Editing a nanobody against a YopX domain protein

The target is a YopX protein domain-containing protein from Bacteroidota.

Target sequence: MEIFTPRKLKFKAWNQEEKLLMRLNSIDCNRGELFKKNHILLQFTGMLDKQEEEIYEMDILLKGNVKYLVRWDEVNTGWCYSLASVPENYKPLLAKEAAEFIRLKSYFED

Starting nanobody, numbered sequentially rather than by an antibody scheme: EVQLLESGGGEVQPGGSLRLSCAASGFTISFYPMSWYRQAPGKQREWVSTILLLGPTDYAESVKGRFTISRDNAKNTLYLQMSSLRAEDTAVYYCAKGKDFFPSRSESAFDYWGQGTLVTVKP

Co-folded model of the target and the binder:
């Protein structure tokens, strides 16, 4: 597998009015900026969990009965994860690490 | 250490508006659920509004459409914009920080609370 391939650009979205998480069939674009009215876009990280399930932005991951949240790190420009109780102490999420977790659900799901 | 300092309360006529502020220190507000609660004299403290990570908001039915919760991450400050105020909105308003990033409306899910700011809506 090549290290440098075109990225898979996939999204889920949280509908703020309906309070519903969904995969999108369409997305809006203005001058290259993606959006969907009344939705929060949640990007596919490009990583798979231990069961080869796709990991998305704001997904909750499980390892050893401990829950972690996947977020985008604006400072270091990468995917990261942190404990629920100490979100300021986040670490880069790499594909090898992602494969050691089990994806539970999105942060926005009940 | 962690501190939450509310301000912006006062007296207002019915139909008026106020903006409450909650200055946070010792933590980053965008990393936690942040909520407003209120307590009218002789009543139990009640949930008013919550803002979650990435910005989703929720409101008690009694304030929906009249109140707007927001935050300014650069100032580490939470806001509650109150409009169309009514006598029943008279209360001490508190801001609260979630213990972790999980959403909850339960008071036990919040570990730090401000001292409160009084809002009085005249009859």
């Amino acid at each position: 597998m090549e290290i440098f391939t075109p990225r898979k650009l996939k999204f889920k979205a949280w509908n703020q009015e309906e309070k519903l998480l969904m995969r999108l069939n369409s997305i809006d674009c203005n001058r290259g900026e993606l959006f969907k009215k009344n939705h929060i876009l949640l990007q596919f990280t490009g990583m798979l969990d231990k069961q080869e399930e796709e990991i998305y932005e704001m997904d909750i991951l499980l390892k050893g009965n401990v829950k972690y949240l996947v977020r985008w790190d604006e400072v270091n420009t990468g995917w990261c994860y942190s404990l629920a109780s100490v979100p300021e102490n986040y670490k880069p999420l790499l594909a090898k690490e992602a494969a050691e977790f089990i994806r539970l659900k999105s942060y926005f799901e009940d | 250490e962690v501190q939450l300092l509310e301000s912006g309360g006062g007296e207002v006529q019915p139909g008026g508006s106020l903006r409450l502020s909650c200055a946070a220190s010792g933590f980053t507000i965008s990393f936690y659920p942040m909520s407003w609660y209120r307590q009218a004299p002789g009543k139990q403290r009640e949930w008013v509004s919550t803002i979650l990570l990435l910005g989703p908001t929720d409101y008690a039915e009694s304030v929906k459409g009249r109140f707007t919760i927001s935050r300014d991450n650069a100032k580490n400050t939470l806001y509650l914009q109150m409009s169309s105020l009514r006598a029943e909105d008279t209360a001490v308003y508190y801001c609260a920080k979630g213990k972790d990033f999980f959403p909850s409306r339960s008071e036990s899910a919040f570990d730090y609370w401000g001292q409160g700011t009084l809002v009085t809506v005249k009859p």

All structures and binding effects described here come from a computer model, not from measurement.

Round 1. What does F31L+L52I, in CDR1 and CDR2, do to the starting nanobody?

Prediction: The modelled interface improves, and this becomes the working design. Leu31 keeps the contacts with target Pro87 and Glu88 but gives up Arg71. Where Leu52 only grazed target Tyr107, Ile52 rests against both Tyr107 and Phe108. Binder Thr28 gains a backbone hydrogen bond to target Glu88, while binder Phe102 leaves target Lys67. Better hydrophobic packing may contribute, but neither edit is isolated here.

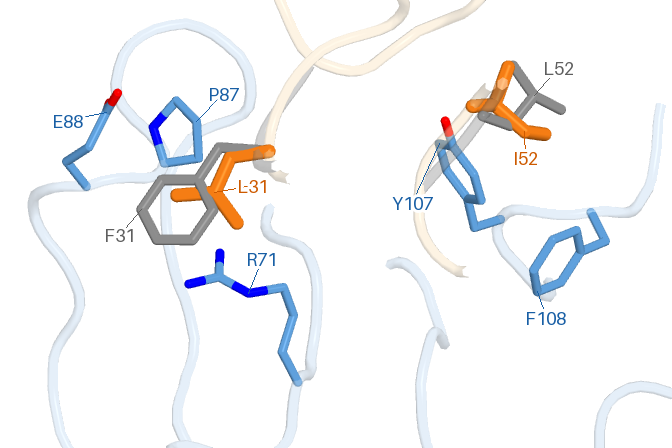
F31L+L52I beside target Arg71, Pro87, Glu88, Tyr107 and Phe108, with old side chains gray, new ones orange and target residues blue. Dashes in these pictures mark polar contacts in a single prediction; some don't hold up in repeat predictions, and the text doesn't count them.

Round 2. How does P56A+G98A+F101I, spanning CDR2 and CDR3, fare?

Prediction: The combination is predicted to be helpful and is carried forward. Ile101 trades the phenylalanine's contacts with target Ile60 and Leu83 for Pro87, retaining Leu69 and the backbone hydrogen bonds to Ala84 and Tyr107. Ala56 only brushes target Ile40 and Phe108, where proline packed, and binder position 98 makes no consistent contact either way. Binder Thr28, Asp58 and Asp100 also lose interactions, so the contacts do not readily explain the gain.

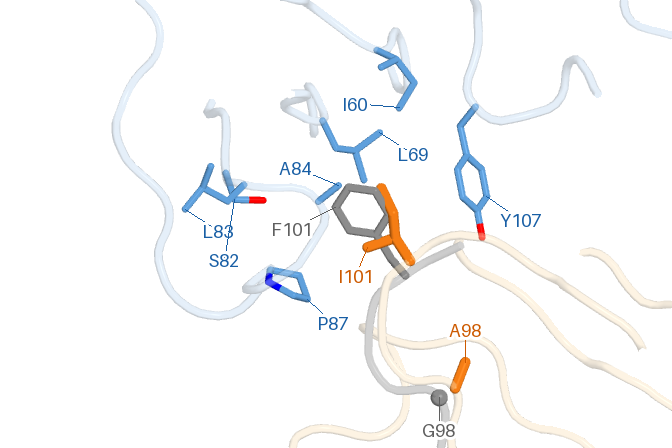
F101I+G98A with target Ile60, Leu69, Leu83, Ala84, Pro87 and Tyr107.

Round 3. What follows from L54F in CDR2?

Prediction: The modelled interface holds about level, and Leu54 stays. Phenylalanine keeps leucine's contacts with target Ile40, Met58 and Phe108 and also reaches Leu42 and Glu57. Leucine seems to cover the useful part of this hydrophobic patch already.

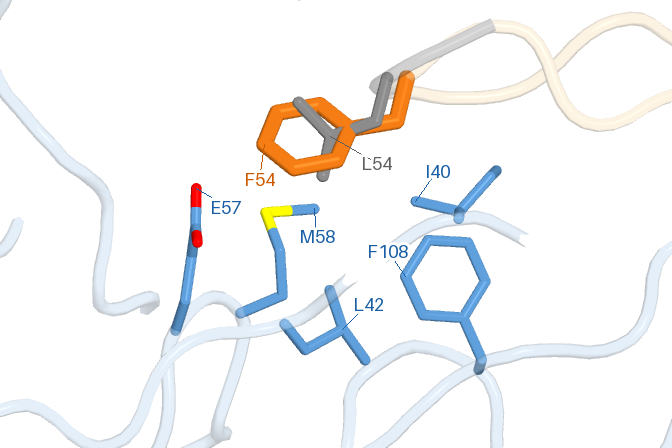
L54F among target Ile40, Leu42, Glu57, Met58 and Phe108.

Round 4. How does the working design respond to P33F in CDR1?

Prediction: The modelled interface deteriorates sharply, so the edit is dropped. Pro33 lightly touched target Tyr107, whereas phenylalanine finds no stable partner. Binder Ser30 gains a backbone hydrogen bond to target Arg71, but binder Ile101 loses its backbone pairing with target Ala84, suggesting that the disturbance spreads to CDR3.

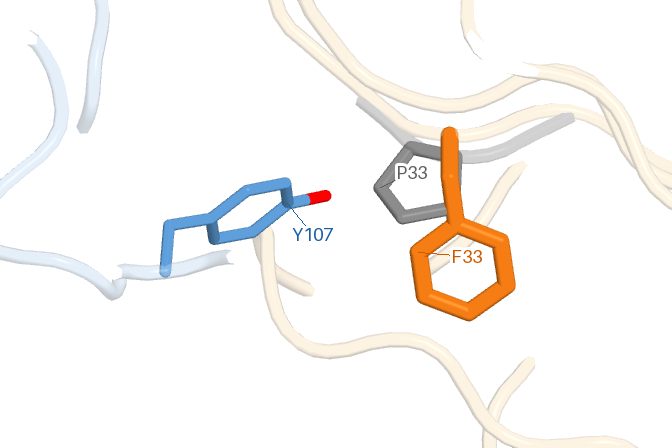
P33F near target Tyr107.

Round 5. What is the effect of Y32D+F102I, in CDR1 and CDR3?

Prediction: The pair is predicted to be very harmful and is discarded. Tyr32 lay against target Pro87 and Glu88, hydrogen bonding to the latter, and Phe102 against Ile60 and Ala84. The model cannot place the variant reliably, so its contacts are unknown. Removing the aromatic rings and bringing a negative charge near target Glu88 are both plausible causes.

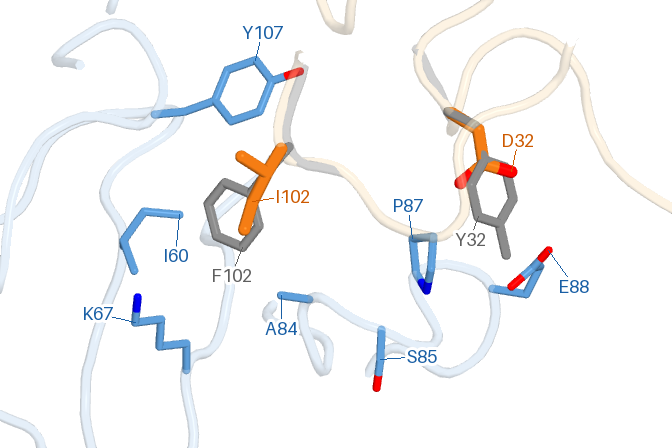
Y32D+F102I laid onto the earlier design's pose, with target Ile60, Lys67, Ala84, Pro87, Glu88 and Tyr107.

Round 6. What happens with P33M in CDR1?

Prediction: The modelled interface deteriorates severely, and Pro33 remains. Methionine loses the light touch on target Tyr107 and forms nothing lasting in its place. Since flexible and aromatic replacements both fare badly, proline probably matters for its compactness or for the way it shapes the loop.

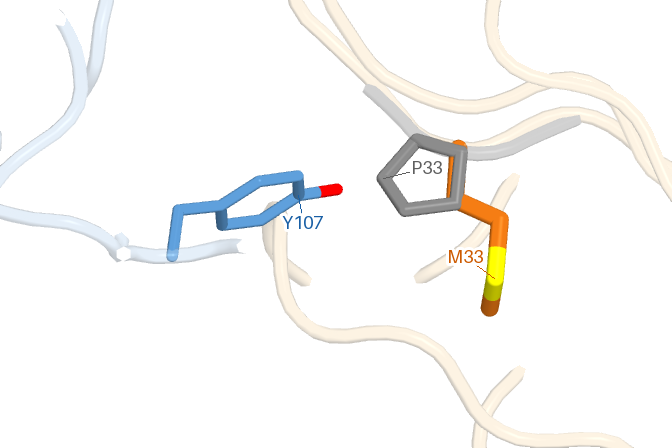
P33M near target Tyr107.

Round 7. Where does L31S in CDR1 lead?

Prediction: It is predicted to be harmless but no advance, so Leu31 stays. Serine keeps the contact with target Pro87, stops packing against Glu88 and hydrogen bonds to Arg71, while binder Thr28 regains its backbone bond to target Glu88. These polar interactions may offset the lost packing.

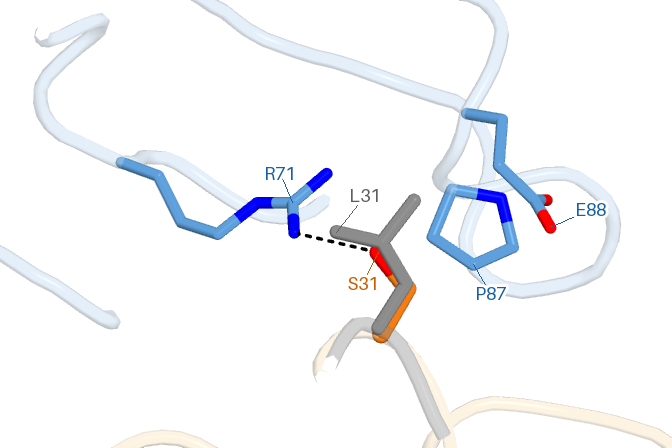
L31S with target Arg71, Pro87 and Glu88.

Round 8. What does the CDR2 reversion I52L do?

Prediction: The modelled interface is essentially unchanged, and Ile52 is retained. Leucine holds on to target Tyr107, but both it and binder Leu54 lose target Phe108. Those contacts appear dispensable here, which cautions against crediting round 1 to isoleucine alone.

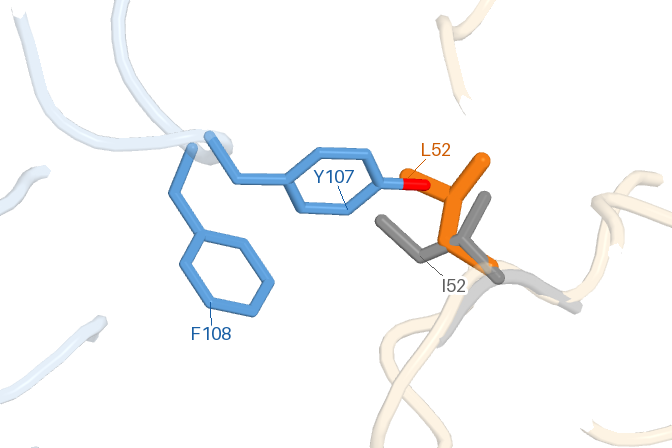
I52L beside target Tyr107 and Phe108.

Round 9. How does L31F+A56P+I101F, restoring a starting residue in each CDR, compare?

Prediction: The modelled interface deteriorates, and the set is rejected. Phe31 meets target Pro87 and Glu88 as leucine did, and Pro56 settles against Ile40 and Phe108. Phe101 exchanges target Pro87 for Leu83 with its backbone bonds intact, and binder Asp100 regains target Ala84. The contacts show no obvious defect, and this round cannot assign blame to one edit.

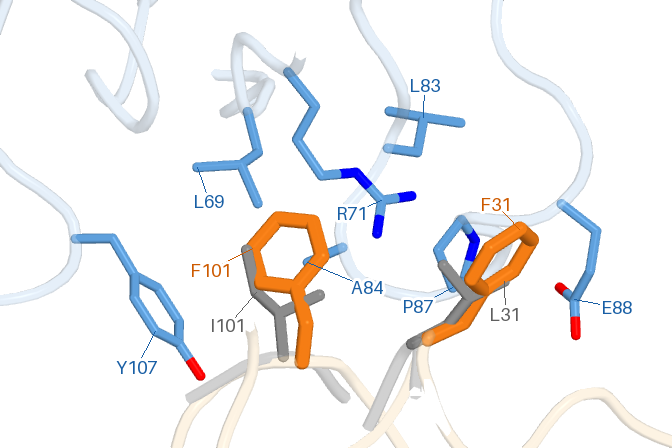
L31F+I101F with target Leu69, Arg71, Leu83, Ala84, Pro87, Glu88 and Tyr107.

Round 10. What comes of I52N+I101F+F102L, in CDR2 and CDR3?

Prediction: These edits are predicted to be strongly harmful, and none is kept. No dependable pose emerges. Previously, Ile52 met target Tyr107 and Phe108, while Ile101 and Phe102 covered a surface including target Ile60, Leu69 and Ala84. Polar asparagine may suit the aromatic patch poorly, or the reshaped CDR3 may no longer fit.

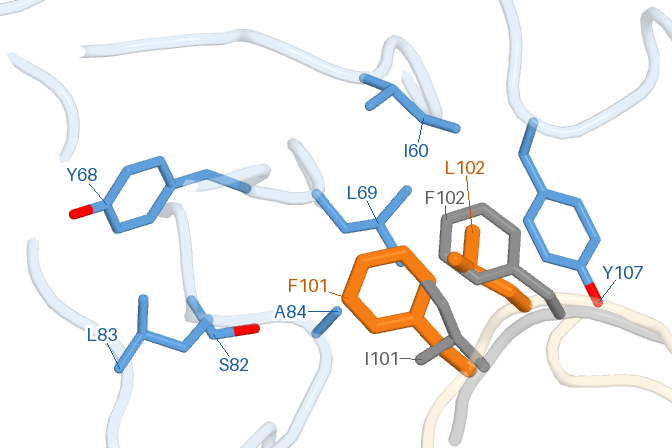
I101F+F102L with target Ile60, Tyr68, Leu69, Leu83, Ala84 and Tyr107.

Round 11. What does Y32K in CDR1 change?

Prediction: The edit is predicted to be harmful, so Tyr32 stays. Lysine still lies against target Pro87 but, despite its complementary charge, loses tyrosine's packing and hydrogen bond with Glu88. The backbone bond between binder Ile101 and target Ala84 also disappears. A nearby opposite charge does not guarantee a salt bridge.

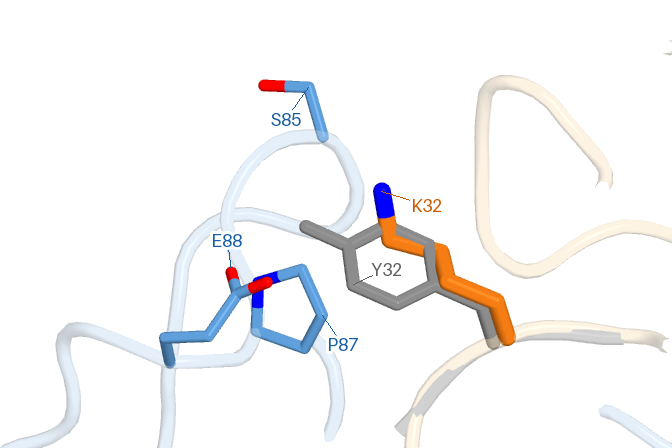
Y32K with target Ser85, Pro87 and Glu88.

Round 12. How does Y32T, at the same position, fare?

Prediction: The modelled interface deteriorates, and the edit is set aside. Threonine only skims target Pro87 and no longer engages Glu88, and binder Ile101 again loses its bond to target Ala84. A hydroxyl alone seems insufficient, probably because tyrosine's ring supplies both reach and a broad packing surface.

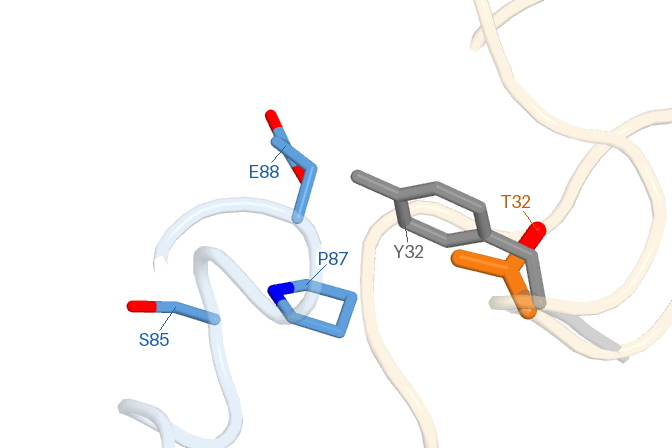
Y32T with target Ser85, Pro87 and Glu88.

Round 13. What results from L31D+L54Y+I101L, one edit in each CDR?

Prediction: The modelled interface deteriorates greatly, and the working design stands. The variant's placement is too uncertain to yield contacts. Asp31 might repel target Glu88, which leucine touched; Tyr54 brings a hydroxyl toward the nonpolar patch around target Met58; and Leu101 branches differently beside target Leu69. Their effects cannot be separated.

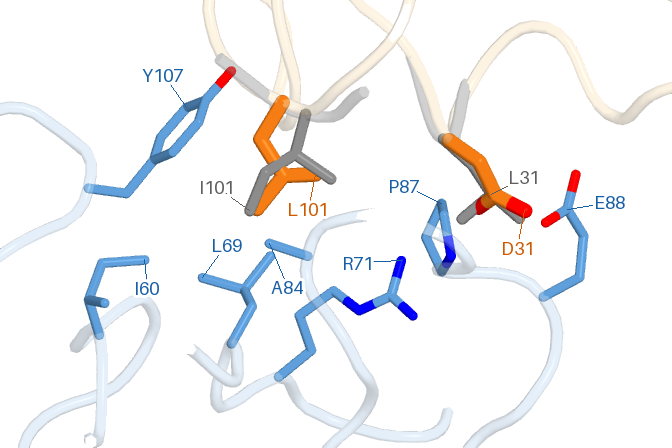
L31D+I101L laid onto the earlier design's pose, with target Leu69, Arg71, Ala84, Pro87, Glu88 and Tyr107.

Round 14. What does A56P in CDR2 do by itself?

Prediction: The modelled interface improves, and proline rejoins the working design. Alanine made only glancing contact with target Trp14, Gln16, Ile40 and Phe108. Proline sits firmly against the last two, although binder Thr57 loses a backbone hydrogen bond to target Lys19. The ring probably adds nonpolar surface and stiffens the loop. This suggests that round 2 gained despite P56A, and that the loss in round 9 involves L31F, I101F or both.

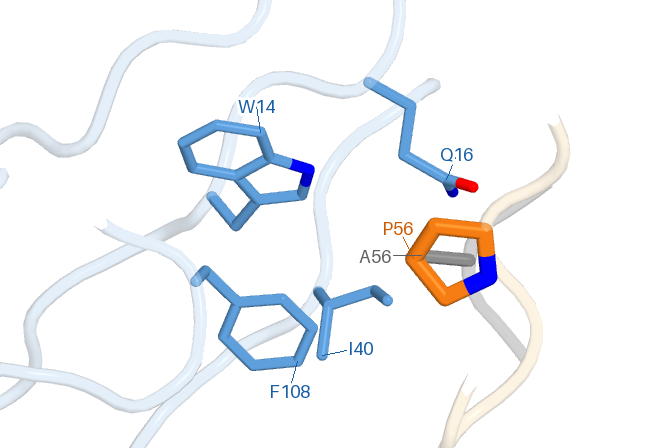
A56P with target Trp14, Gln16, Ile40 and Phe108.

Round 15. What is the outcome of F102L alone in CDR3?

Prediction: It is predicted to be highly harmful, and Phe102 is kept. The ring rested against target Ile60, Lys67, Ala84 and Tyr107, whereas leucine loses Ala84 and scarcely reaches the others. This site apparently needs size and shape as well as hydrophobicity. Losing the ring may also have contributed in rounds 5 and 10.

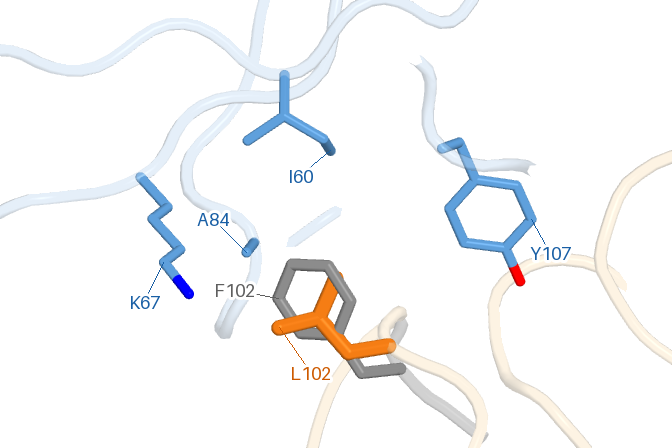
F102L among target Ile60, Lys67, Ala84 and Tyr107.

Round 16. How does F27I in CDR1 affect the working design?

Prediction: The edit is predicted to be harmless, with no clear benefit, and is not adopted. Either side chain only grazes target Glu88, consistent with a peripheral position.

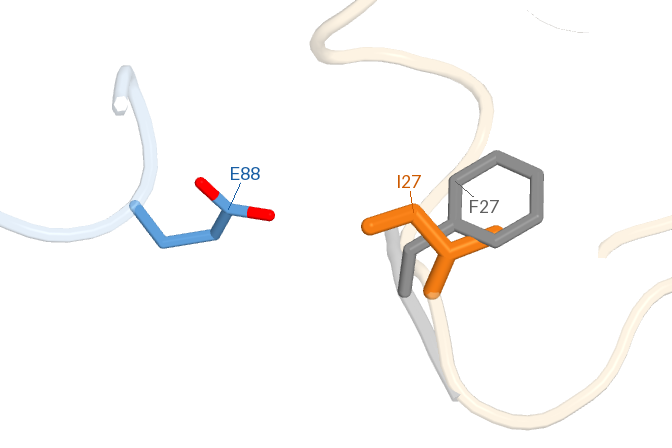
F27I near target Glu88.

The best design overall comes from round 14 and carries F31L+L52I+G98A+F101I. Its interface is modelled with confidence and is predicted to be far better than the starting one.

Final sequence: EVQLLESGGGEVQPGGSLRLSCAASGFTISLYPMSWYRQAPGKQREWVSTIILLGPTDYAESVKGRFTISRDNAKNTLYLQMSSLRAEDTAVYYCAKAKDIFPSRSESAFDYWGQGTLVTVKP

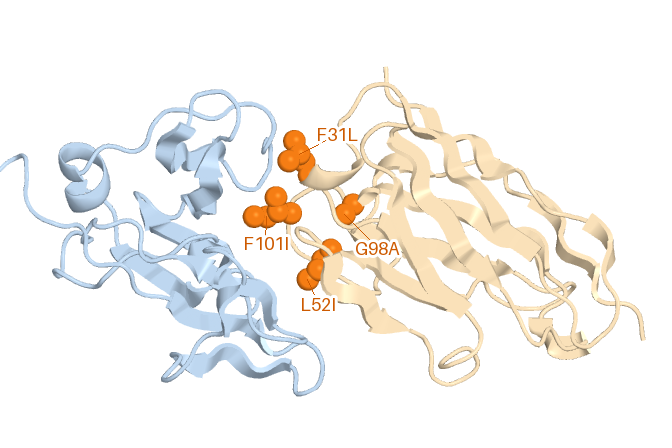
The final complex, with the target pale blue, the binder pale orange and side chains that differ from the start as orange spheres.

For this target, the predictions favor close hydrophobic packing supported by well-placed polar bonds. In the binder's CDR3, Phe102 supplies an aromatic ring for target Ile60, Lys67, Ala84 and Tyr107, and binder Pro103 also meets that tyrosine. Binder position 101 bonds through its backbone to target Ala84 and Tyr107. Isoleucine is the apparent preference there, although it, like Ala98, is never tested alone.

In CDR2, the predictions favor nonpolar side chains at 52, 53, 54 and 56 over target Ile40, Met58, Tyr107 and Phe108, with proline preferred to alanine at 56. Binder Asp58 adds a salt bridge to target Lys19. In CDR1, they favor Tyr32 against target Pro87 and Glu88, followed by Pro33.

The model tolerates Ile27, Ser31, Leu52 and Phe54 individually in the binder. It argues against shrinking Phe102, replacing Tyr32 with a charged or small polar residue, or putting a large side chain in place of Pro33.